# Shaping a minibinder against an archaeal nucleotidyltransferase domain

The starting design is a 72-residue minibinder with two helices joined by an acidic loop, and modelling finds no reliable way to seat it on its target. That target comes from a polymerase beta nucleotidyltransferase domain-containing protein of a Nitrososphaeria archaeon.

Target sequence: MIEESRRKTKILSVHEKREIIKLLKEAFNNIDEVSLAIIHGGFIECRVFRDIDIALYLSCVPLREDVLEEVREALEKKLDIAIDIQILNYAPPRFIVKALKNGLIIVEKVPGFRGILFIHALEELNRLKRPRNIKLI

Starting binder: SDEYEQMFRINKRRIRRLLKYIKELKKNKDDDDDDDEDILAFLIELLAEQLAILAELERQIERERRRRRRRR

The predicted pose of the binder on its target:
């Protein structure tokens, strides 16, 4: 019931989206394990959307699931918008390339890391020859 | 200090790697592949970011050298 209303079609002004982005940036920046956070999908790309997609890169895996679930639930309650979280550490390279290319970076705690992640994902996707045993972090 | 110098070397390697992949993409670019144009534009954006980081590191290293000279 409440989850269904949070996924209803939405249209927000630029100002409303900006305020939501500011809140999301603060929330994920305050989680020590989050080294990179990207808003992607319909919220960024379209005027009409139903949810907010957030891709995270974590400094250590596995993350305690309760930490992310607590933040997700609190944000959903505050915004009345469904929040979907994807973990880039386990994501296919095609997803990583698209999220970085088309998304909005709201947290990047290691300067320039998004570039290293993008090149590595692109190499795995078959654009360039892939070096073996690459460490990302 | 030594931390800024190490970060500078790391960032120079990142810039070299970005330049290599930009060159390879331009060499192998298919004029009909719009994904190649989008990827190239994004790589150039990443290069600009890394150059800005390198410039800031250079400023930090120079400030540290000036501080050391004044103390001597």
């Amino acid at each position: 019931m409440i989850e269904e209303s949070r996924r209803k079609t939405k249209i927000l002004s630029v100002h409303e989206k900006r305020e939501i982005i500011k809140l999301l940036k603060e929330a994920f920046n305050n989680i020590d394990e989050v080294s990179l956070a990207i808003i992607h999908g319909g919220f960024i790309e379209c005027r009409v959307f139903r949810d907010i997609d957030i891709a995270l890169y974590l400094s250590c895996v596995p993350l305690r699931e309760d930490v992310l679930e607590e933040v997700r639930e609190a944000l959903e309650k505050k915004l009345d918008i469904a929040i979907d979280i994807q973990i880039l550490n386990y994501a296919p390279p095609r997803f990583i390339v698209k999220a970085l290319k088309n998304g909005l970076i709201i947290v990047e705690k290691v300067p320039g890391f998004r570039g290293i992640l993008f090149i590595h994902a692109l190499e795995e996707l078959n654009r360039l020859k892939r070096p073996r045993n690459i460490k990302l972090i | 200090s030594d931390e800024y110098e190490q970060m500078f070397r790391i960032n120079k390697r990142r810039i070299r790697r970005l330049l290599k992949y930009i060159k390879e993409l331009k060499k192998n670019k298919d004029d009909d592949d719009d994904d190649d144009e989008d990827i190239l534009a994004f790589l150039i954006e990443l290069l600009a970011e890394q150059l800005a980081i390198l410039a800031e590191l250079e400023r930090q290293i120079e400030r540290e050298r000036r501080r050391r000279r004044r103390r001597r």

None of these binders has been made or tested, and all structures and binding effects are predictions. Every swap is in the binder, and each mutant is compared with the parent sequence, the best design up to that point.

## The acidic stretch between the helices

Is the D35E mutant predicted to be a stronger binder? Yes, stronger, and it becomes the parent sequence. The binder now has a defined pose, yet E35, early in the second helix, makes no lasting contact with the target. Glutamate suits a helix better than aspartate, so the benefit may come through the binder's own fold.

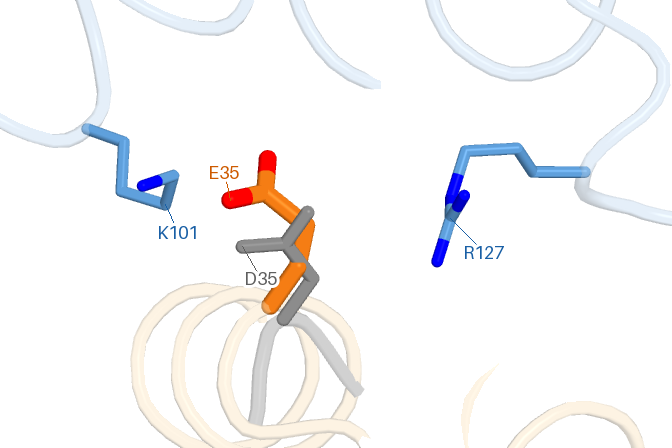
D35E near target K101 and R127, with the old side chain gray, the new one orange and target residues blue. Each close-up shows one of several predicted models, with close polar atoms joined by dashes; the text goes by what most predictions agree on, which may be fewer bonds.

Is predicted binding preserved, improved or reduced after D33E? Reduced. In the loop, D33 forms a salt bridge with target R127, which E33 fails to hold. The charge is unchanged, so the longer side chain probably misplaces it.

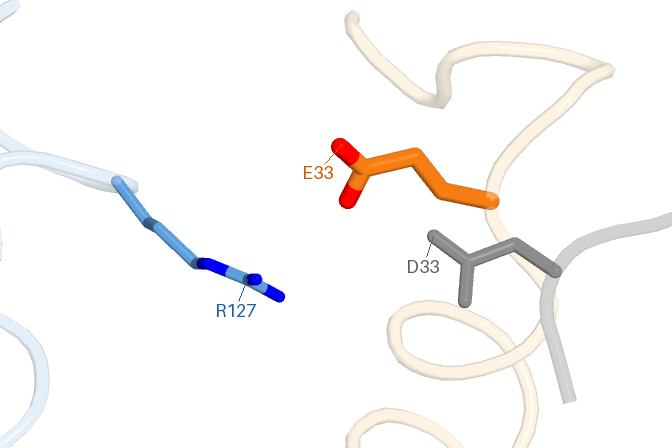
D33E beside target R127.

## The helix faces and their surroundings

Does L18F damage binding in the model? It doesn't; binding improves, and the swap is kept. In the first helix, L18 touches target I119, while F18 covers G115 as well. Glycine has no side chain and leaves a hollow that a broad ring plausibly fills. Nearby, binder Y21 trades its hydrogen bond with target E123 for one with N126, and binder D36 loses a salt bridge to target R127.

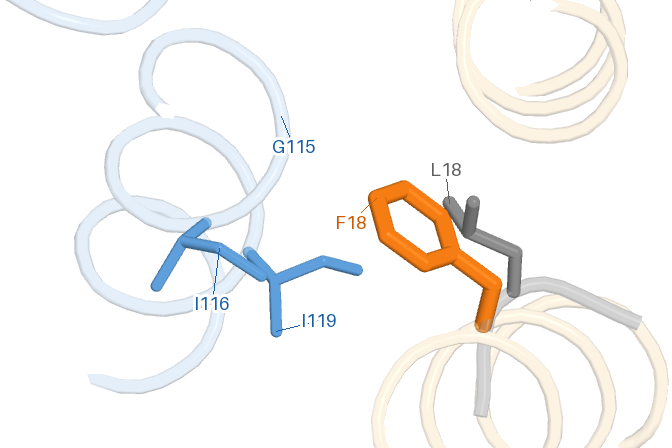
L18F with target G115, I116 and I119.

Hypothetically, would F18M+E35N+L43F make this binder worse or better? Far worse, by prediction. No dependable pose remains. The mutant gives up the ring over target G115 and I119 and enlarges the second-helix leucine lying against target F118 and L122. Either could spoil the fit, but the three swaps cannot be separated.

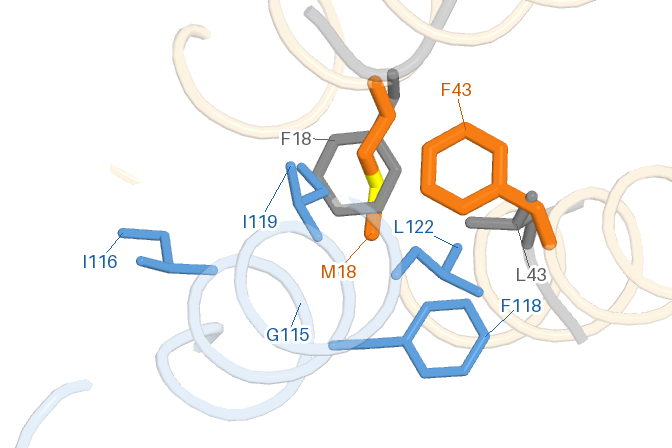
L43F and F18M with target G115, I116, F118, I119 and L122.

Is F42A expected to give a stronger binder? No, a weaker one. From the second helix, F42 spans target L100, K101 and F118, whereas alanine reaches only F118. Binder I39 also loses touch with F118, and binder E45 loses its salt bridge to target R114, suggesting that the ring helps seat its neighbours.

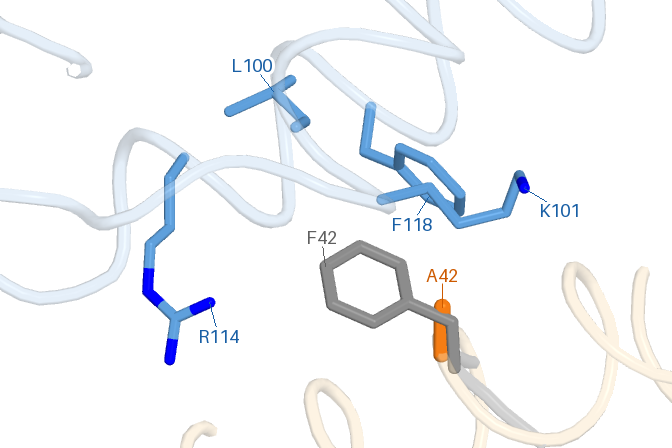
F42A with target L100, K101, R114 and F118.

Does F18V preserve, improve or reduce modelled binding? It reduces it sharply. The binder no longer settles into a clear pose. Valine is hydrophobic, but is probably too short to replace the ring across target G115 and I119.

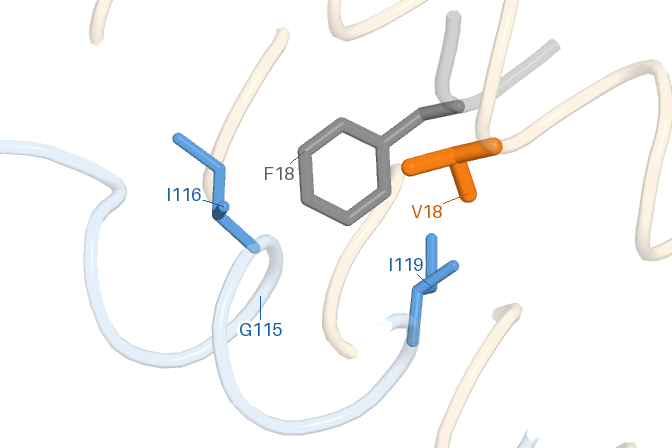
F18V with target G115, I116 and I119.

Does K20D+F42I+E49A harm predicted binding? It does, badly. I42 keeps target K101 and F118 but misses L100. A49 gives up a salt bridge to target R114, though it also removes a negative charge close to target E108. Position 20 has no regular contact either way. The losses at 42 and 49 are plausible causes, with neither isolated.

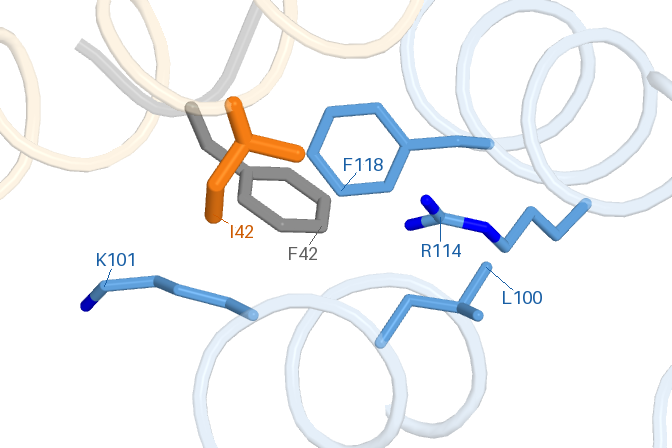
F42I with target L100, K101, R114 and F118.

Would K27M make the modelled binder worse or better? Neither, so the parent sequence stays. Lysine and methionine at this first-helix position both lack a persistent target contact, which may explain why the charge matters little.

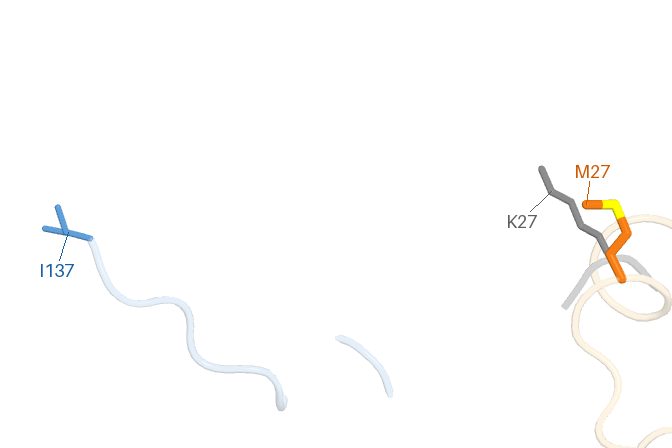
K27M with target I137.

Is the R14E+L43Y+I53F mutant computed to bind more strongly? No, far more weakly. It has no trustworthy pose. In the parent sequence, R14 rests on target I116, L43 on F118 and L122, and I53 on P111. A charge reversal and two bulky rings disturb all three sites at once, so no single swap can be blamed.

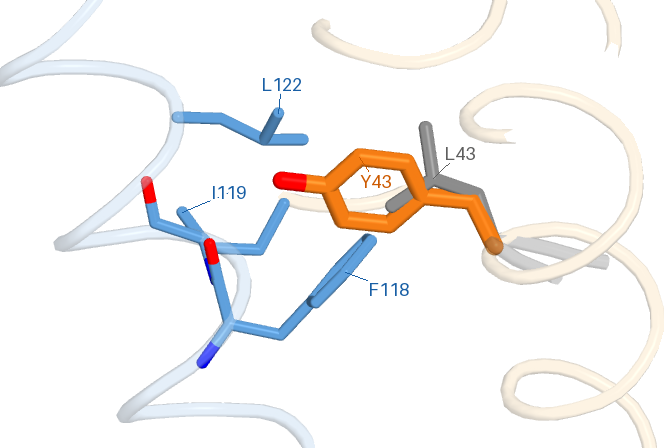
L43Y, laid onto the earlier design's pose, with target F118, I119 and L122.

## The second helix along target G112 to F118

After Q50N, is predicted binding preserved, improved or reduced? Reduced. Q50 hydrogen-bonds to the backbone of G112 in a target loop, while N50 only grazes that residue. Asparagine offers the same amide on a chain one carbon shorter, so reach seems to be the issue.

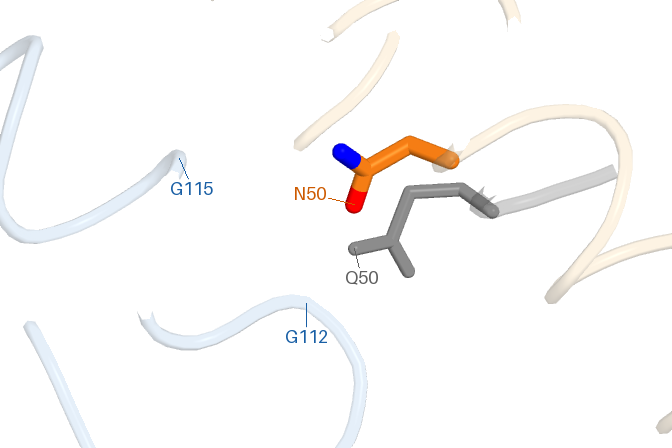
Q50N with target G112 and G115.

Is L46Q expected to damage binding? Yes, binding suffers. L46 lies against target R114, G115 and F118, and glutamine keeps only the first two. Binder E45 and E49 both lose their salt bridges to R114, and a new one between binder D38 and target K101 apparently cannot compensate. A polar amide seems a poor partner for the F118 ring.

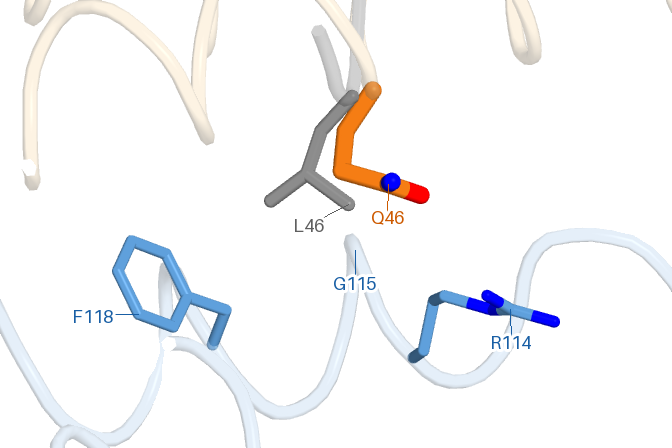
L46Q with target R114, G115 and F118.

## The first helix along target G115 to E123

Hypothetically, would R17Y+F18A+E45D worsen or improve binding? The prediction is much worse. The model cannot place this mutant with confidence. R17 touches target I119 and pairs with E123, a salt bridge tyrosine cannot make. Alanine removes the ring at 18, and aspartate shortens the acid that reaches target R114. The F18V result makes F18A a suspect, though all three may contribute.

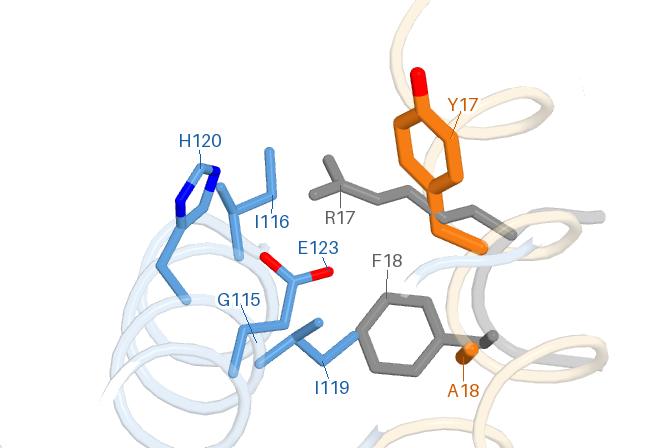
R17Y and F18A with target G115, I116, I119, H120 and E123.

Does K20E yield a stronger predicted binder? No, it binds about as well and is not kept. Neither residue holds on to the target. This tolerance of an acid suggests that the charge at 20 was not the main trouble in K20D+F42I+E49A.

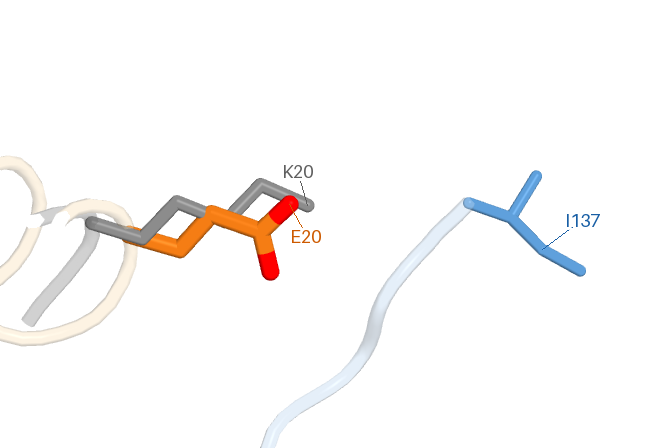
K20E with target I137.

Is computed binding preserved, improved or reduced following R14Y+K20R+Y21A? Greatly improved, and all three swaps enter the parent sequence. Where R14 touches only target I116, Y14 lies across I116, I119 and H120 and hydrogen-bonds to H120. Binder R17 leaves I119 and also bonds to H120.

R20 merely brushes target E123. A21 just skims I119 and L122, giving up tyrosine's packing on those two and E123, along with its bond to N126. The new contacts point toward Y14, but this mutant alone cannot assign the credit.

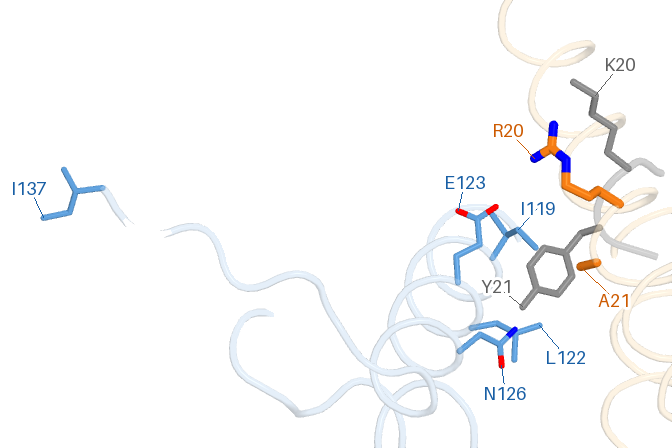
Y21A and K20R with target I119, L122, E123, N126 and I137.

Does Y14E damage modelled binding? It does, severely. Glutamate keeps target I116 but loses I119, H120 and the hydrogen bond. With R20 and A21 unchanged, this shows that position 14 matters in its own right, probably because a ring covers this largely nonpolar patch better than a charged chain.

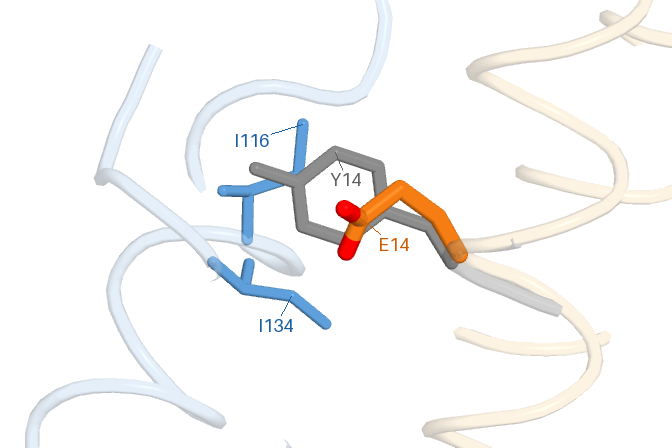
Y14E with target I116 and I134, the old binder laid onto the new pose.

Would Y14W be expected to make the binder worse or better? Worse. The pose shifts, and tryptophan sits on target F113 and I116, without tyrosine's contacts to I119 and H120. Binder R17 loses its bond to H120, and binder E45 its salt bridge to R114. Aromatic character alone seems insufficient, and tyrosine's size and hydroxyl may both count.

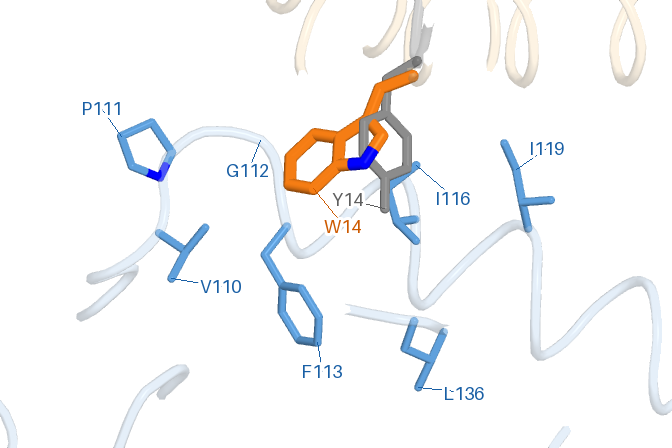
Y14W with target V110, P111, G112, F113, I116, I119 and L136.

## The rim and the centre of the interface

Is the D38E mutant a stronger binder in the model? No, it binds about as well, and the parent sequence stands. D38 already touches target K101, and the longer glutamate adds a salt bridge to it. Such a pair may gain little at the edge of an interface, where water competes for both charges.

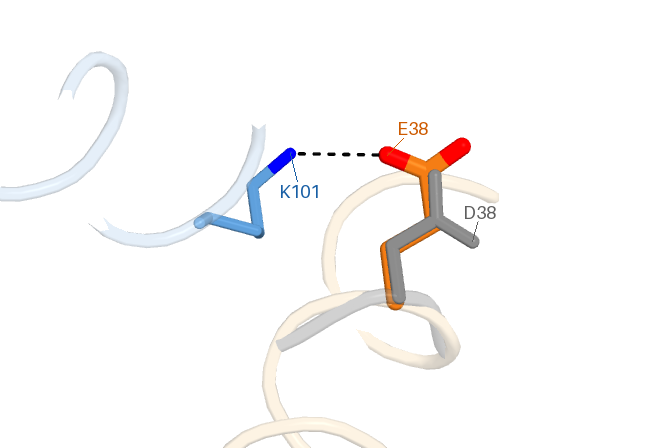
D38E beside target K101.

Does E3V leave predicted binding preserved, improved or reduced? Preserved, and the swap is not carried forward. Near the start of the first helix, neither side chain engages the target, so valine's hydrophobic surface presumably goes unused.

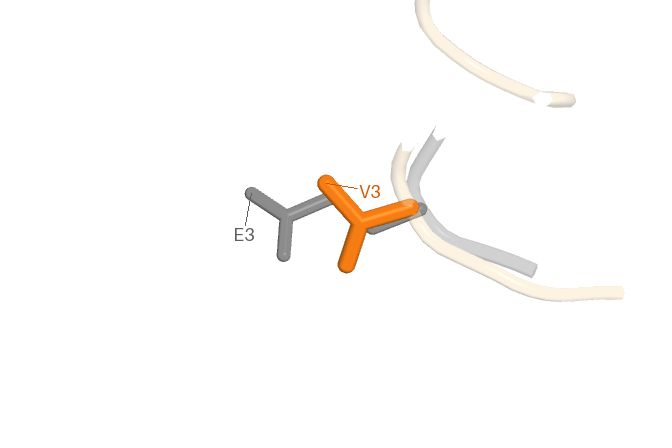
E3V, with no target residue close enough to be drawn.

Does F18L hurt computed binding? It does, by a wide margin. Leucine keeps target I119 but uncovers G115, and binder R17 moving back onto I119 does not make up for it. This mirrors L18F in a different background and strengthens the case for a ring here.

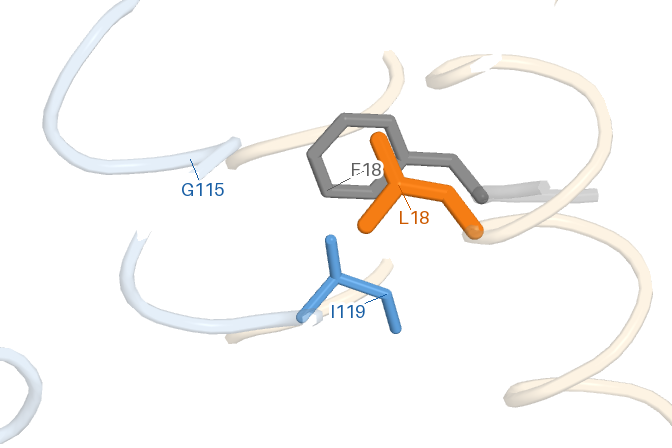
F18L with target G115 and I119.

## What this target wants

The best design overall is the R14Y+K20R+Y21A mutant, which also carries D35E and L18F. It is predicted to bind far better than the starting design, with a confidently modelled interface.

Final binder: SDEYEQMFRINKRYIRRFLRAIKELKKNKDDDDDEDEDILAFLIELLAEQLAILAELERQIERERRRRRRRR

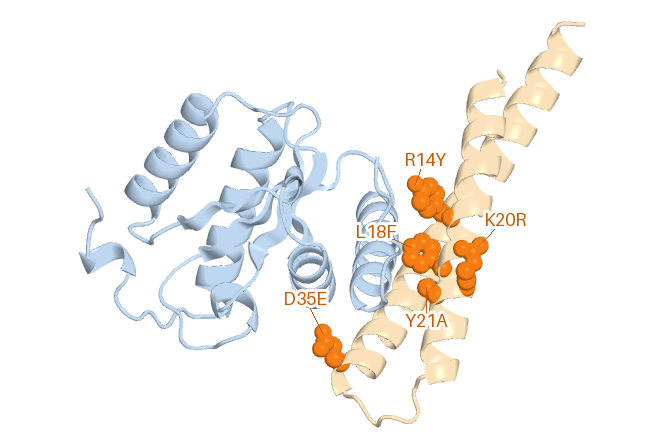
The final complex, with the target pale blue, the binder pale orange and side chains that differ from the start as orange spheres.

The predictions favor two binder helices covering the target helix that runs through R114 to E123. On the binder's first helix, they favor tyrosine at 14 against target I116, I119 and H120, and phenylalanine at 18 over G115 and I119. Binder R17 adds polar links to H120 and E123, though it is never varied alone.

On the second helix, they favor phenylalanine at 42 across target L100, K101 and F118, and leucine at 46 against F118. Binder I39 and L43 extend this hydrophobic face to target L122. Around it, acids at 45 and 49 pair with target R114, and glutamine at 50 is preferred to the shorter asparagine. Aspartate at 33 and glutamate at 35 are favored in earlier backgrounds, while positions 3, 20, 27 and 38 tolerate the single swaps tried.

The models argue against smaller, nonaromatic residues at 18 or 42, glutamate or tryptophan at 14, and a polar side chain at 46. Larger rings at 43 also appear only in poorly scoring mutants, but always alongside other swaps, so that warning is less certain.